Scientist: The target is the DUF7320 domain-containing protein from Tevenvirinae, possibly just one domain of it: MISDKKFKQEEFVGLCKDFAQACANKKPGSQVTLKQDPLVNGVIVTISYNGKQSHVSLTLTRDGSVKMETILGYV

The starting nanobody, with residues numbered sequentially along each chain, is: QVQLVESGGGSVQAGGSLRLSCAASGNTSRFFTMGWFRQAPGKEREGVAALLVLSGKTYYADSVKGRFTVSLDNAKNTVYLQMNSLKPEDTALYYCAAAYEEPVNLGPLDNRYDYWGQGTQVTVSA

Colleague: All the structures here are computational predictions, and every effect is calculated at their binding interface, not measured.

Scientist: What does Phe31→Leu do in the nanobody's CDR1?

Colleague: The predicted effect is negative. The backbone of Phe31 hydrogen-bonds to the target's Gln36, which leucine only grazes. Since that bond comes from the main chain, the ring may matter by holding the loop in shape. A new hydrogen bond from the binder's Tyr59 to the target's Lys17 doesn't compensate, and the starting design remains the reference, the best so far.

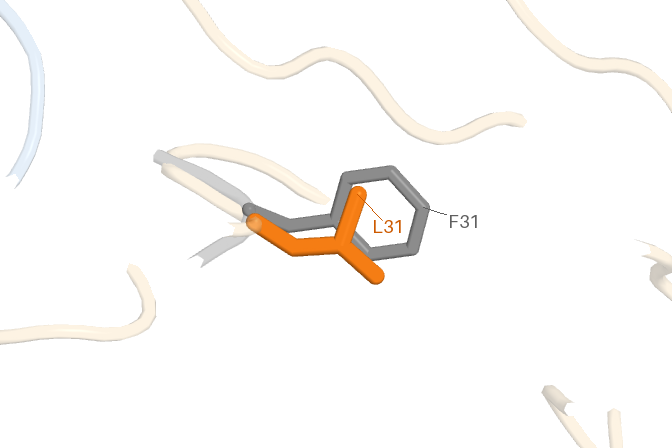
Phe31→Leu, with no target residue near enough to draw; close-ups show the old side chain in gray, the new one in orange and target residues in blue. These views use one predicted model apiece and draw its polar contacts as dashes; the description keeps to bonds found in a majority of the models.

Scientist: And Val104→Ile, in CDR3?

Colleague: Computed binding is essentially unchanged. Valine packs against the target's Ala20, Gln21, Val32 and Leu34, and shares a backbone hydrogen bond with Val32. Isoleucine, similarly branched but one carbon larger, keeps all that and reaches the target's Lys17. The Tyr59 bond appears again, but neither addition brings a clear gain, so valine stays.

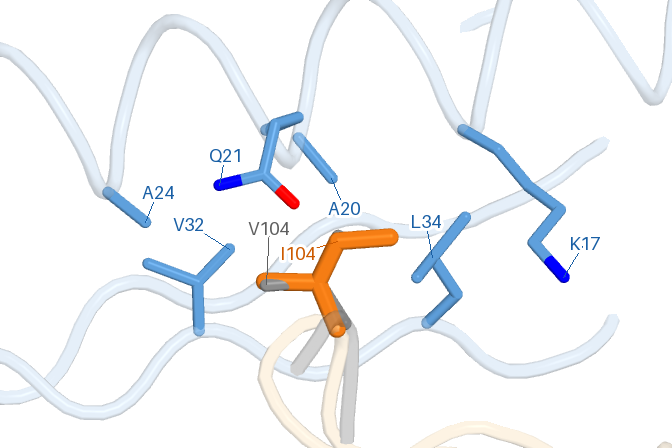
Val104→Ile beside the target's Lys17, Ala20, Gln21, Val32 and Leu34.

Scientist: How about Lys57→Tyr in CDR2?

Colleague: That is predicted to destabilize the complex severely. Lysine rests against the target's Glu10, whereas the tyrosine variant has no reliably predicted binding position. A flexible, positive side chain may suit that acidic neighbor better than a stiff, neutral ring. The reference keeps lysine.

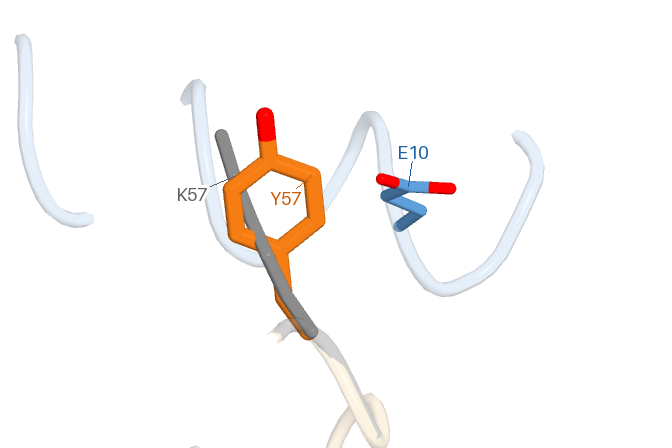
Lys57→Tyr next to the target's Glu10.

Scientist: What happens with Arg30→Ser in CDR1?

Colleague: The predicted effect is neutral. Arginine lies against the target's Gln36 and Pro38, hydrogen-bonding to the former and to the backbone of the latter. Serine merely brushes Gln36, but the backbone of the binder's Ser29 picks up a hydrogen bond to it. Either that compensates or arginine contributes less than its contacts suggest. The substitution isn't kept.

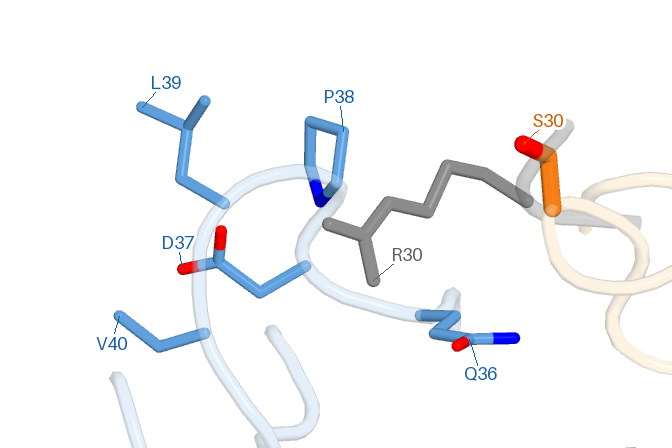
Arg30→Ser near the target's Gln36, Asp37 and Pro38.

Scientist: What about Asn105→Arg in CDR3?

Colleague: This variant is predicted to bind more tightly, and it becomes the reference. Asparagine has no consistent contact with the target. The longer arginine packs on the target's Ala24 and hydrogen-bonds to its backbone, as well as to the backbone and side chain of the target's Ser30. Its guanidinium group is well suited to donating bonds to exposed oxygens where a helix gives way to a loop. The Tyr59 bond to Lys17 forms too, but it has already appeared without a gain, so arginine's own contacts are the likelier cause.

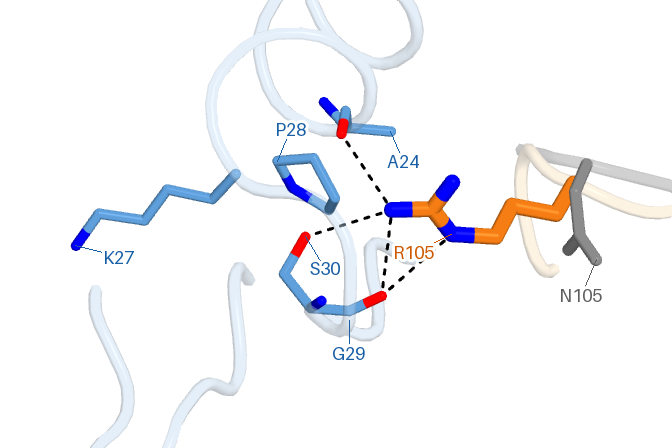
Asn105→Arg with the target's Ala24, Lys27, Pro28, Gly29 and Ser30.

Scientist: Suppose Phe31→Thr in CDR1 is combined with Glu102→Phe in CDR3.

Colleague: Computed binding goes down sharply, and neither is kept. Threonine loses the backbone bond to the target's Gln36. Phenylalanine at 102 retains a backbone hydrogen bond with the target's Leu34 and packs on Leu34 and Lys17, but it cannot form glutamate's salt bridge with that lysine. The binder's Val104 also loses its packing on Leu34. The missing charge pair is a plausible cause, though the two substitutions can't be separated.

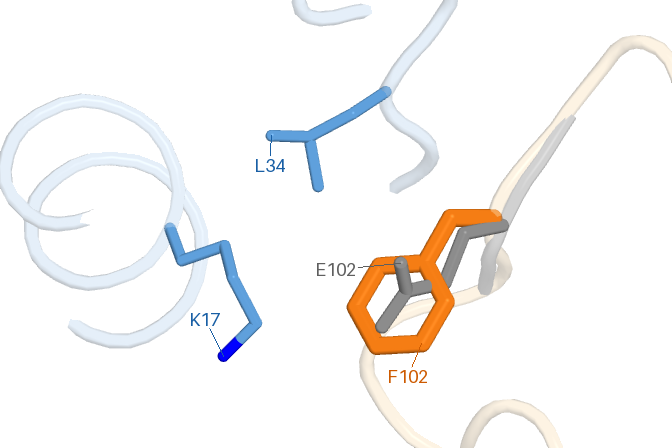
Glu102→Phe beside the target's Lys17 and Leu34.

Scientist: And Phe31→Arg on its own?

Colleague: It is predicted to impair binding greatly. In place of an arrangement with a backbone bond to the target's Gln36, there is no dependable docking at all. Every replacement of Phe31 so far fares poorly, which fits the idea that its ring supports CDR1. Phenylalanine stays.

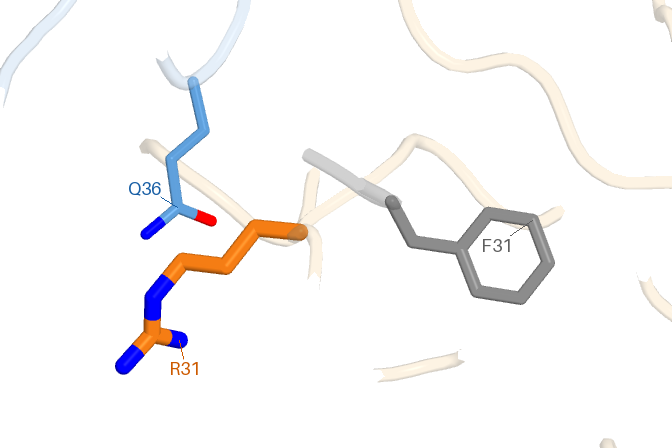
Phe31→Arg near the target's Gln36.

Scientist: What does Leu54→Tyr do in CDR2?

Colleague: The predicted effect is strongly negative. Leucine packs against the target's Gln36 while its backbone hydrogen-bonds to the target's Gln9. With tyrosine, the nanobody's placement becomes uncertain. The long, rigid ring may not fit the space that leucine occupies, and the reference is unchanged.

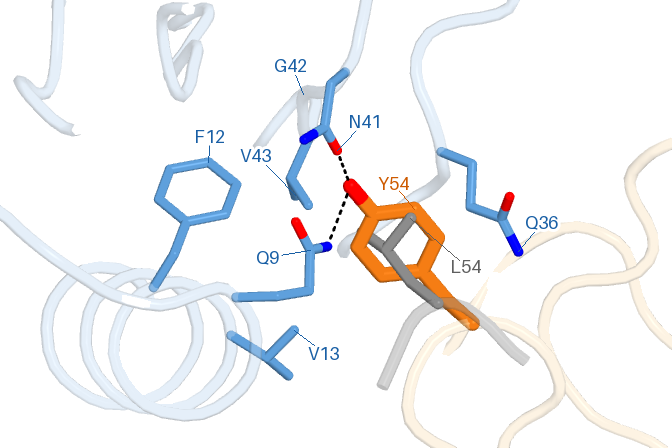
Leu54→Tyr among the target's Gln9, Phe12, Val13, Gln36 and Val43.

Scientist: What if Leu54→Tyr comes together with Phe32→Glu in CDR1?

Colleague: The pair is predicted to bind far more weakly, so both are dropped. Again no trustworthy complex emerges. Phe32 normally packs on the target's Leu34 and Lys35, and a carboxylate would be a poor partner for that leucine. But Tyr54 alone already does this much damage, so we can't judge Glu32 by itself.

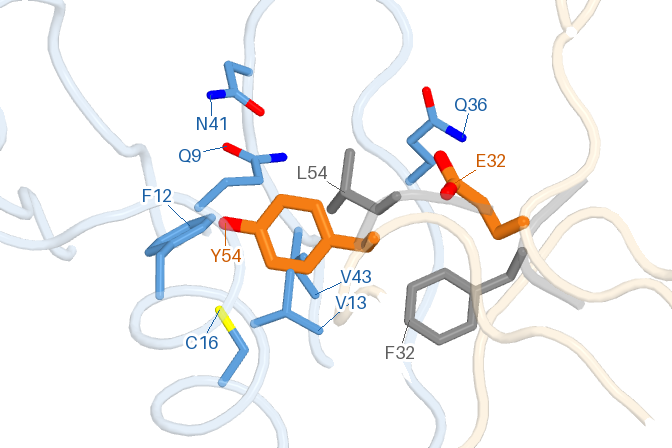
Leu54→Tyr and Phe32→Glu laid onto the earlier design's pose, with target residues including Gln9, Val13, Cys16 and Gln36.

Scientist: How does Tyr100→Met fare in CDR3?

Colleague: Computed binding holds about level, and tyrosine stays. Both side chains only skim the target's Leu34 and Lys35. The binder's Glu101 gains a hydrogen bond to the target's Thr33, while Phe31 loses its bond to Gln36. Those changes may cancel, but the result also suggests that losing this bond isn't the whole explanation for the Phe31 variants.

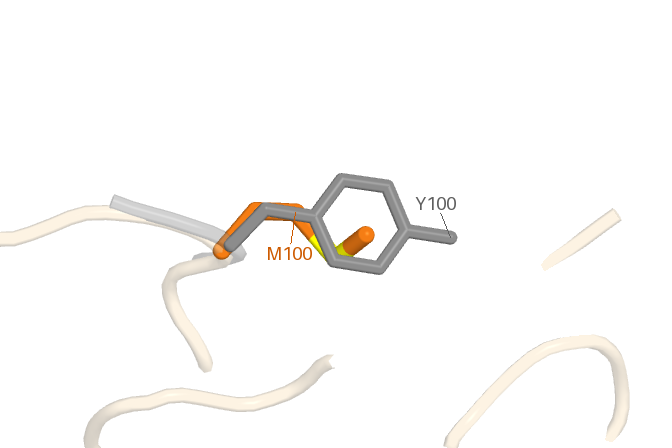
Tyr100→Met, with no target residue close enough to be drawn.

Scientist: What about Arg30→Trp in CDR1 along with Val104→Trp in CDR3?

Colleague: Together they are predicted to destabilize the complex badly, and neither is retained. In the reference, Arg30 leans on the target's Pro38, and Val104 sits against its Ala20, Gln21, Val32 and Leu34. The variant has no convincing binding mode. Tryptophan could well be too large for valine's site between helix and strand, but either substitution might be responsible.

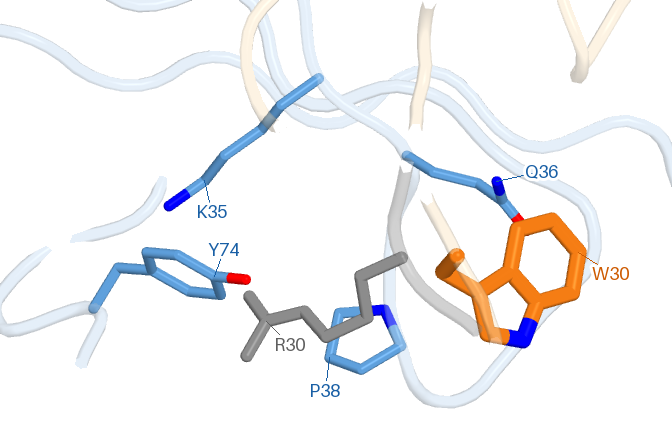
Arg30→Trp in the variant laid onto the earlier design's pose, near the target's Lys35, Gln36, Pro38 and Tyr74.

Scientist: And Leu54→Ser?

Colleague: Computed binding goes down a long way, so leucine stays. Serine could in principle make the same backbone bond to the target's Gln9, yet the predictions can't place this variant with confidence. It offers little surface to replace leucine's packing on Gln36. Since smaller serine and larger tyrosine both do poorly, the site seems to favor a medium-sized hydrophobic side chain.

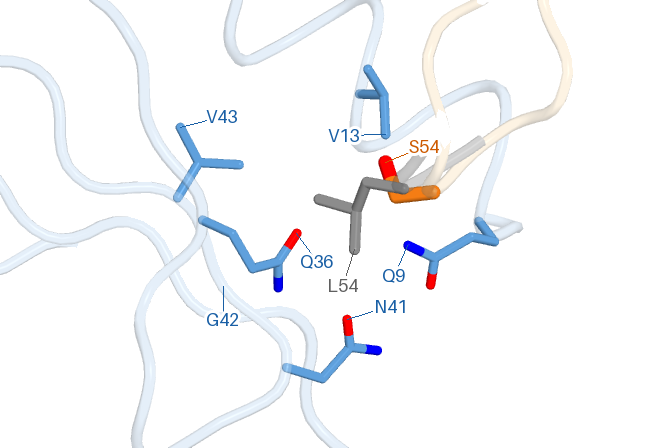
Leu54→Ser among the target's Gln9, Val13, Gln36 and Val43.

Scientist: What comes of Leu52→Phe in CDR2 with Tyr100→Phe in CDR3?

Colleague: This variant is predicted to bind much more weakly and is set aside. Leu52 lightly touches the target's Val13 and Lys17, and phenylalanine packs more fully on Lys17. Position 100 remains marginal, while the binder's Val104 loses its packing on the target's Leu34. The new ring at 52 might disturb CDR3, but these contacts don't really explain so large a drop, and neither substitution is isolated.

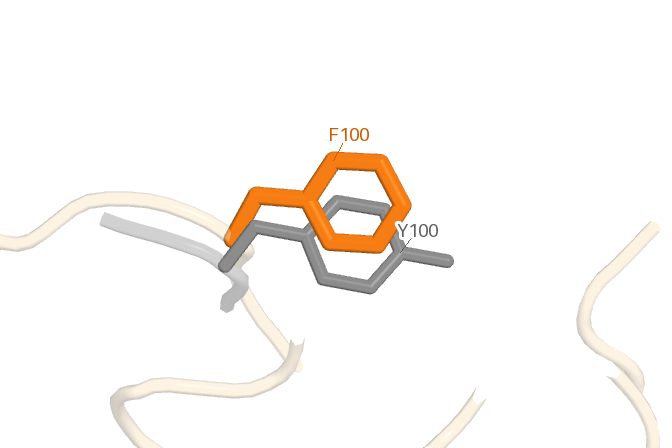
Tyr100→Phe, with no target residue within drawing range.

Scientist: How about Ser29→Arg in CDR1 together with Val104→Ile in CDR3?

Colleague: The combination is predicted to improve binding, and both enter the reference. Isoleucine again preserves valine's contacts and adds packing on the target's Lys17. Ser29 just grazes the target's Gln36, and arginine there has no lasting contact. Isoleucine alone was neutral before Arg105 was present, and Arg29 never appears as a single substitution, so the gain can't be assigned to either.

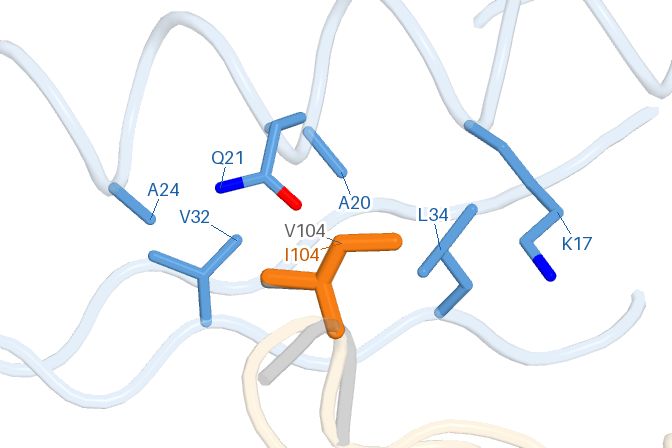
Val104→Ile against the target's Lys17, Ala20, Gln21, Ala24, Val32 and Leu34.

Scientist: What does Lys57→Arg do in CDR2?

Colleague: It is predicted to leave binding about the same, so lysine is retained. In this reference Lys57 has no stable target contact, and arginine only just reaches the target's Glu10. Given the tyrosine result, a flexible positive side chain may suit this position even without a firm salt bridge.

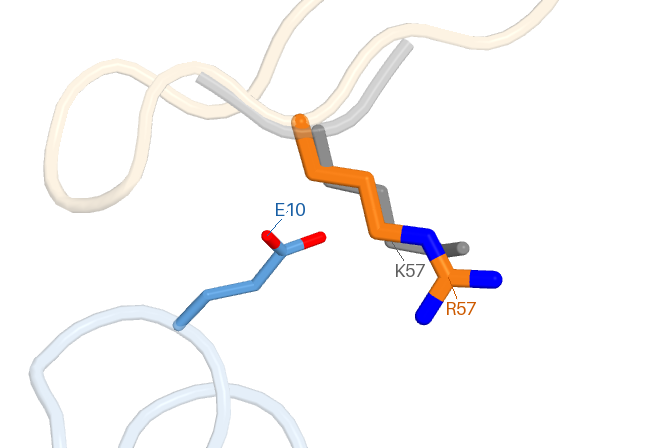
Lys57→Arg next to the target's Glu10.

Scientist: And Pro103→Asp in CDR3?

Colleague: Computed binding goes up, making this variant the reference. Proline has only slight contact with the target's Val32 and Thr33, while aspartate hydrogen-bonds to the target's Gln31. A carboxylate is a good acceptor for a glutamine amide. The new bond probably helps anchor CDR3 along that strand, between the backbone bonds made by the binder's residues 102 and 104.

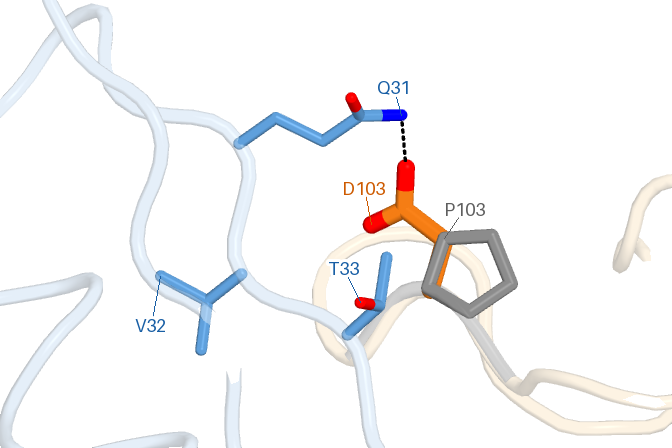
Pro103→Asp alongside the target's Gln31, Val32 and Thr33.

Scientist: What happens with Arg105→Phe in CDR3?

Colleague: That is predicted to impair binding. By now Arg105 hydrogen-bonds to the backbones of the target's Ala24, Lys27 and Ser30, and to the Ser30 side chain. Phenylalanine keeps the packing on Ala24 but can make none of those bonds. The binder's Arg30 regains its packing and hydrogen bond with the target's Gln36, without making up the loss. Arginine stays, apparently valuable for both its reach and its polar tip.

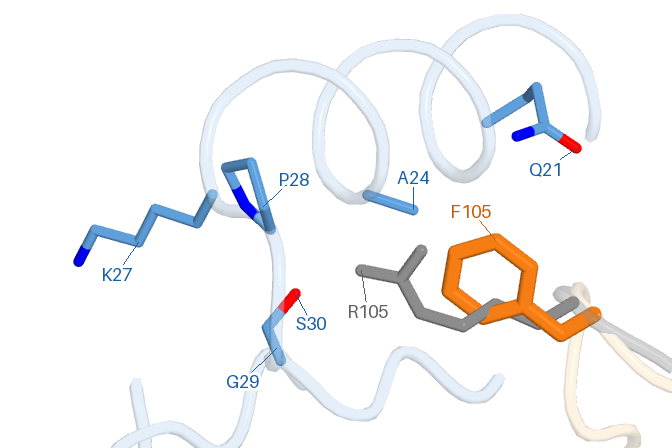
Arg105→Phe near the target's Gln21, Ala24, Lys27 and Ser30.

Scientist: And Tyr59→Pro in CDR2?

Colleague: The predicted effect is negative, and tyrosine is kept. Its hydrogen bond to the target's Lys17 disappears, and proline makes no regular contact. The binder's Lys57 settles back against the target's Glu10, which isn't enough. The lost bond may matter, but proline also lacks a backbone NH and could distort the nanobody's own structure.

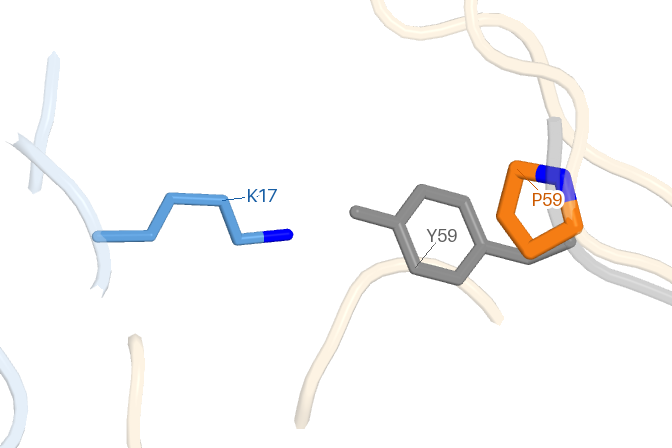
Tyr59→Pro beside the target's Lys17.

Scientist: Which design comes out best overall?

Colleague: The one carrying Ser29→Arg, Pro103→Asp, Val104→Ile and Asn105→Arg. It is predicted to bind far more tightly than the starting nanobody, with a confidently modelled interface.

Its sequence is: QVQLVESGGGSVQAGGSLRLSCAASGNTRRFFTMGWFRQAPGKEREGVAALLVLSGKTYYADSVKGRFTVSLDNAKNTVYLQMNSLKPEDTALYYCAAAYEEDIRLGPLDNRYDYWGQGTQVTVSA

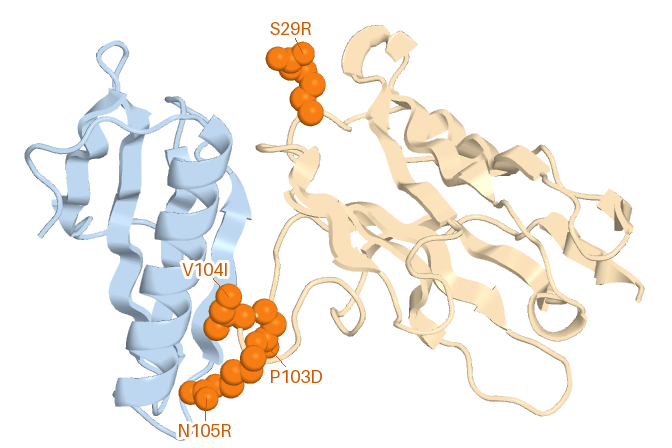
The whole final complex, with the target in pale blue, the binder in pale orange and the side chains that differ from the start as orange spheres.

Scientist: So what does this target want from a binder?

Colleague: The predictions favor a CDR3 that runs along the target's strand from Gln31 to Lys35, with backbone bonds to Val32 and Leu34. In the best design, the binder's Glu101 packs on the target's Thr33 and Lys35, and Glu102 pairs with its Lys17. Position 103 favors an acceptor such as aspartate for Gln31, and 104 suits a compact, branched hydrophobic residue between helix and strand. Position 105 favors a long hydrogen-bond donor that reaches the target's Ala24, Lys27 and Ser30.

Elsewhere in the binder, the predictions support keeping Phe31, a medium-sized hydrophobic residue at 54, lysine or arginine at 57, and Tyr59 facing the target's Lys17. Phe32 packs on the target's Leu34, Lys35 and Val43, and Ser55 on its Glu10 and Val13, though neither is tested alone. Positions 30 and 100 each tolerate at least one quite different side chain.

The predictions argue against replacing Phe31, putting serine or tyrosine at 54, tyrosine at 57 or proline at 59, and trading Arg105 for a nonpolar ring. More broadly, every variant that introduces an aromatic side chain has lower computed binding, although several carry a second substitution that may share the blame.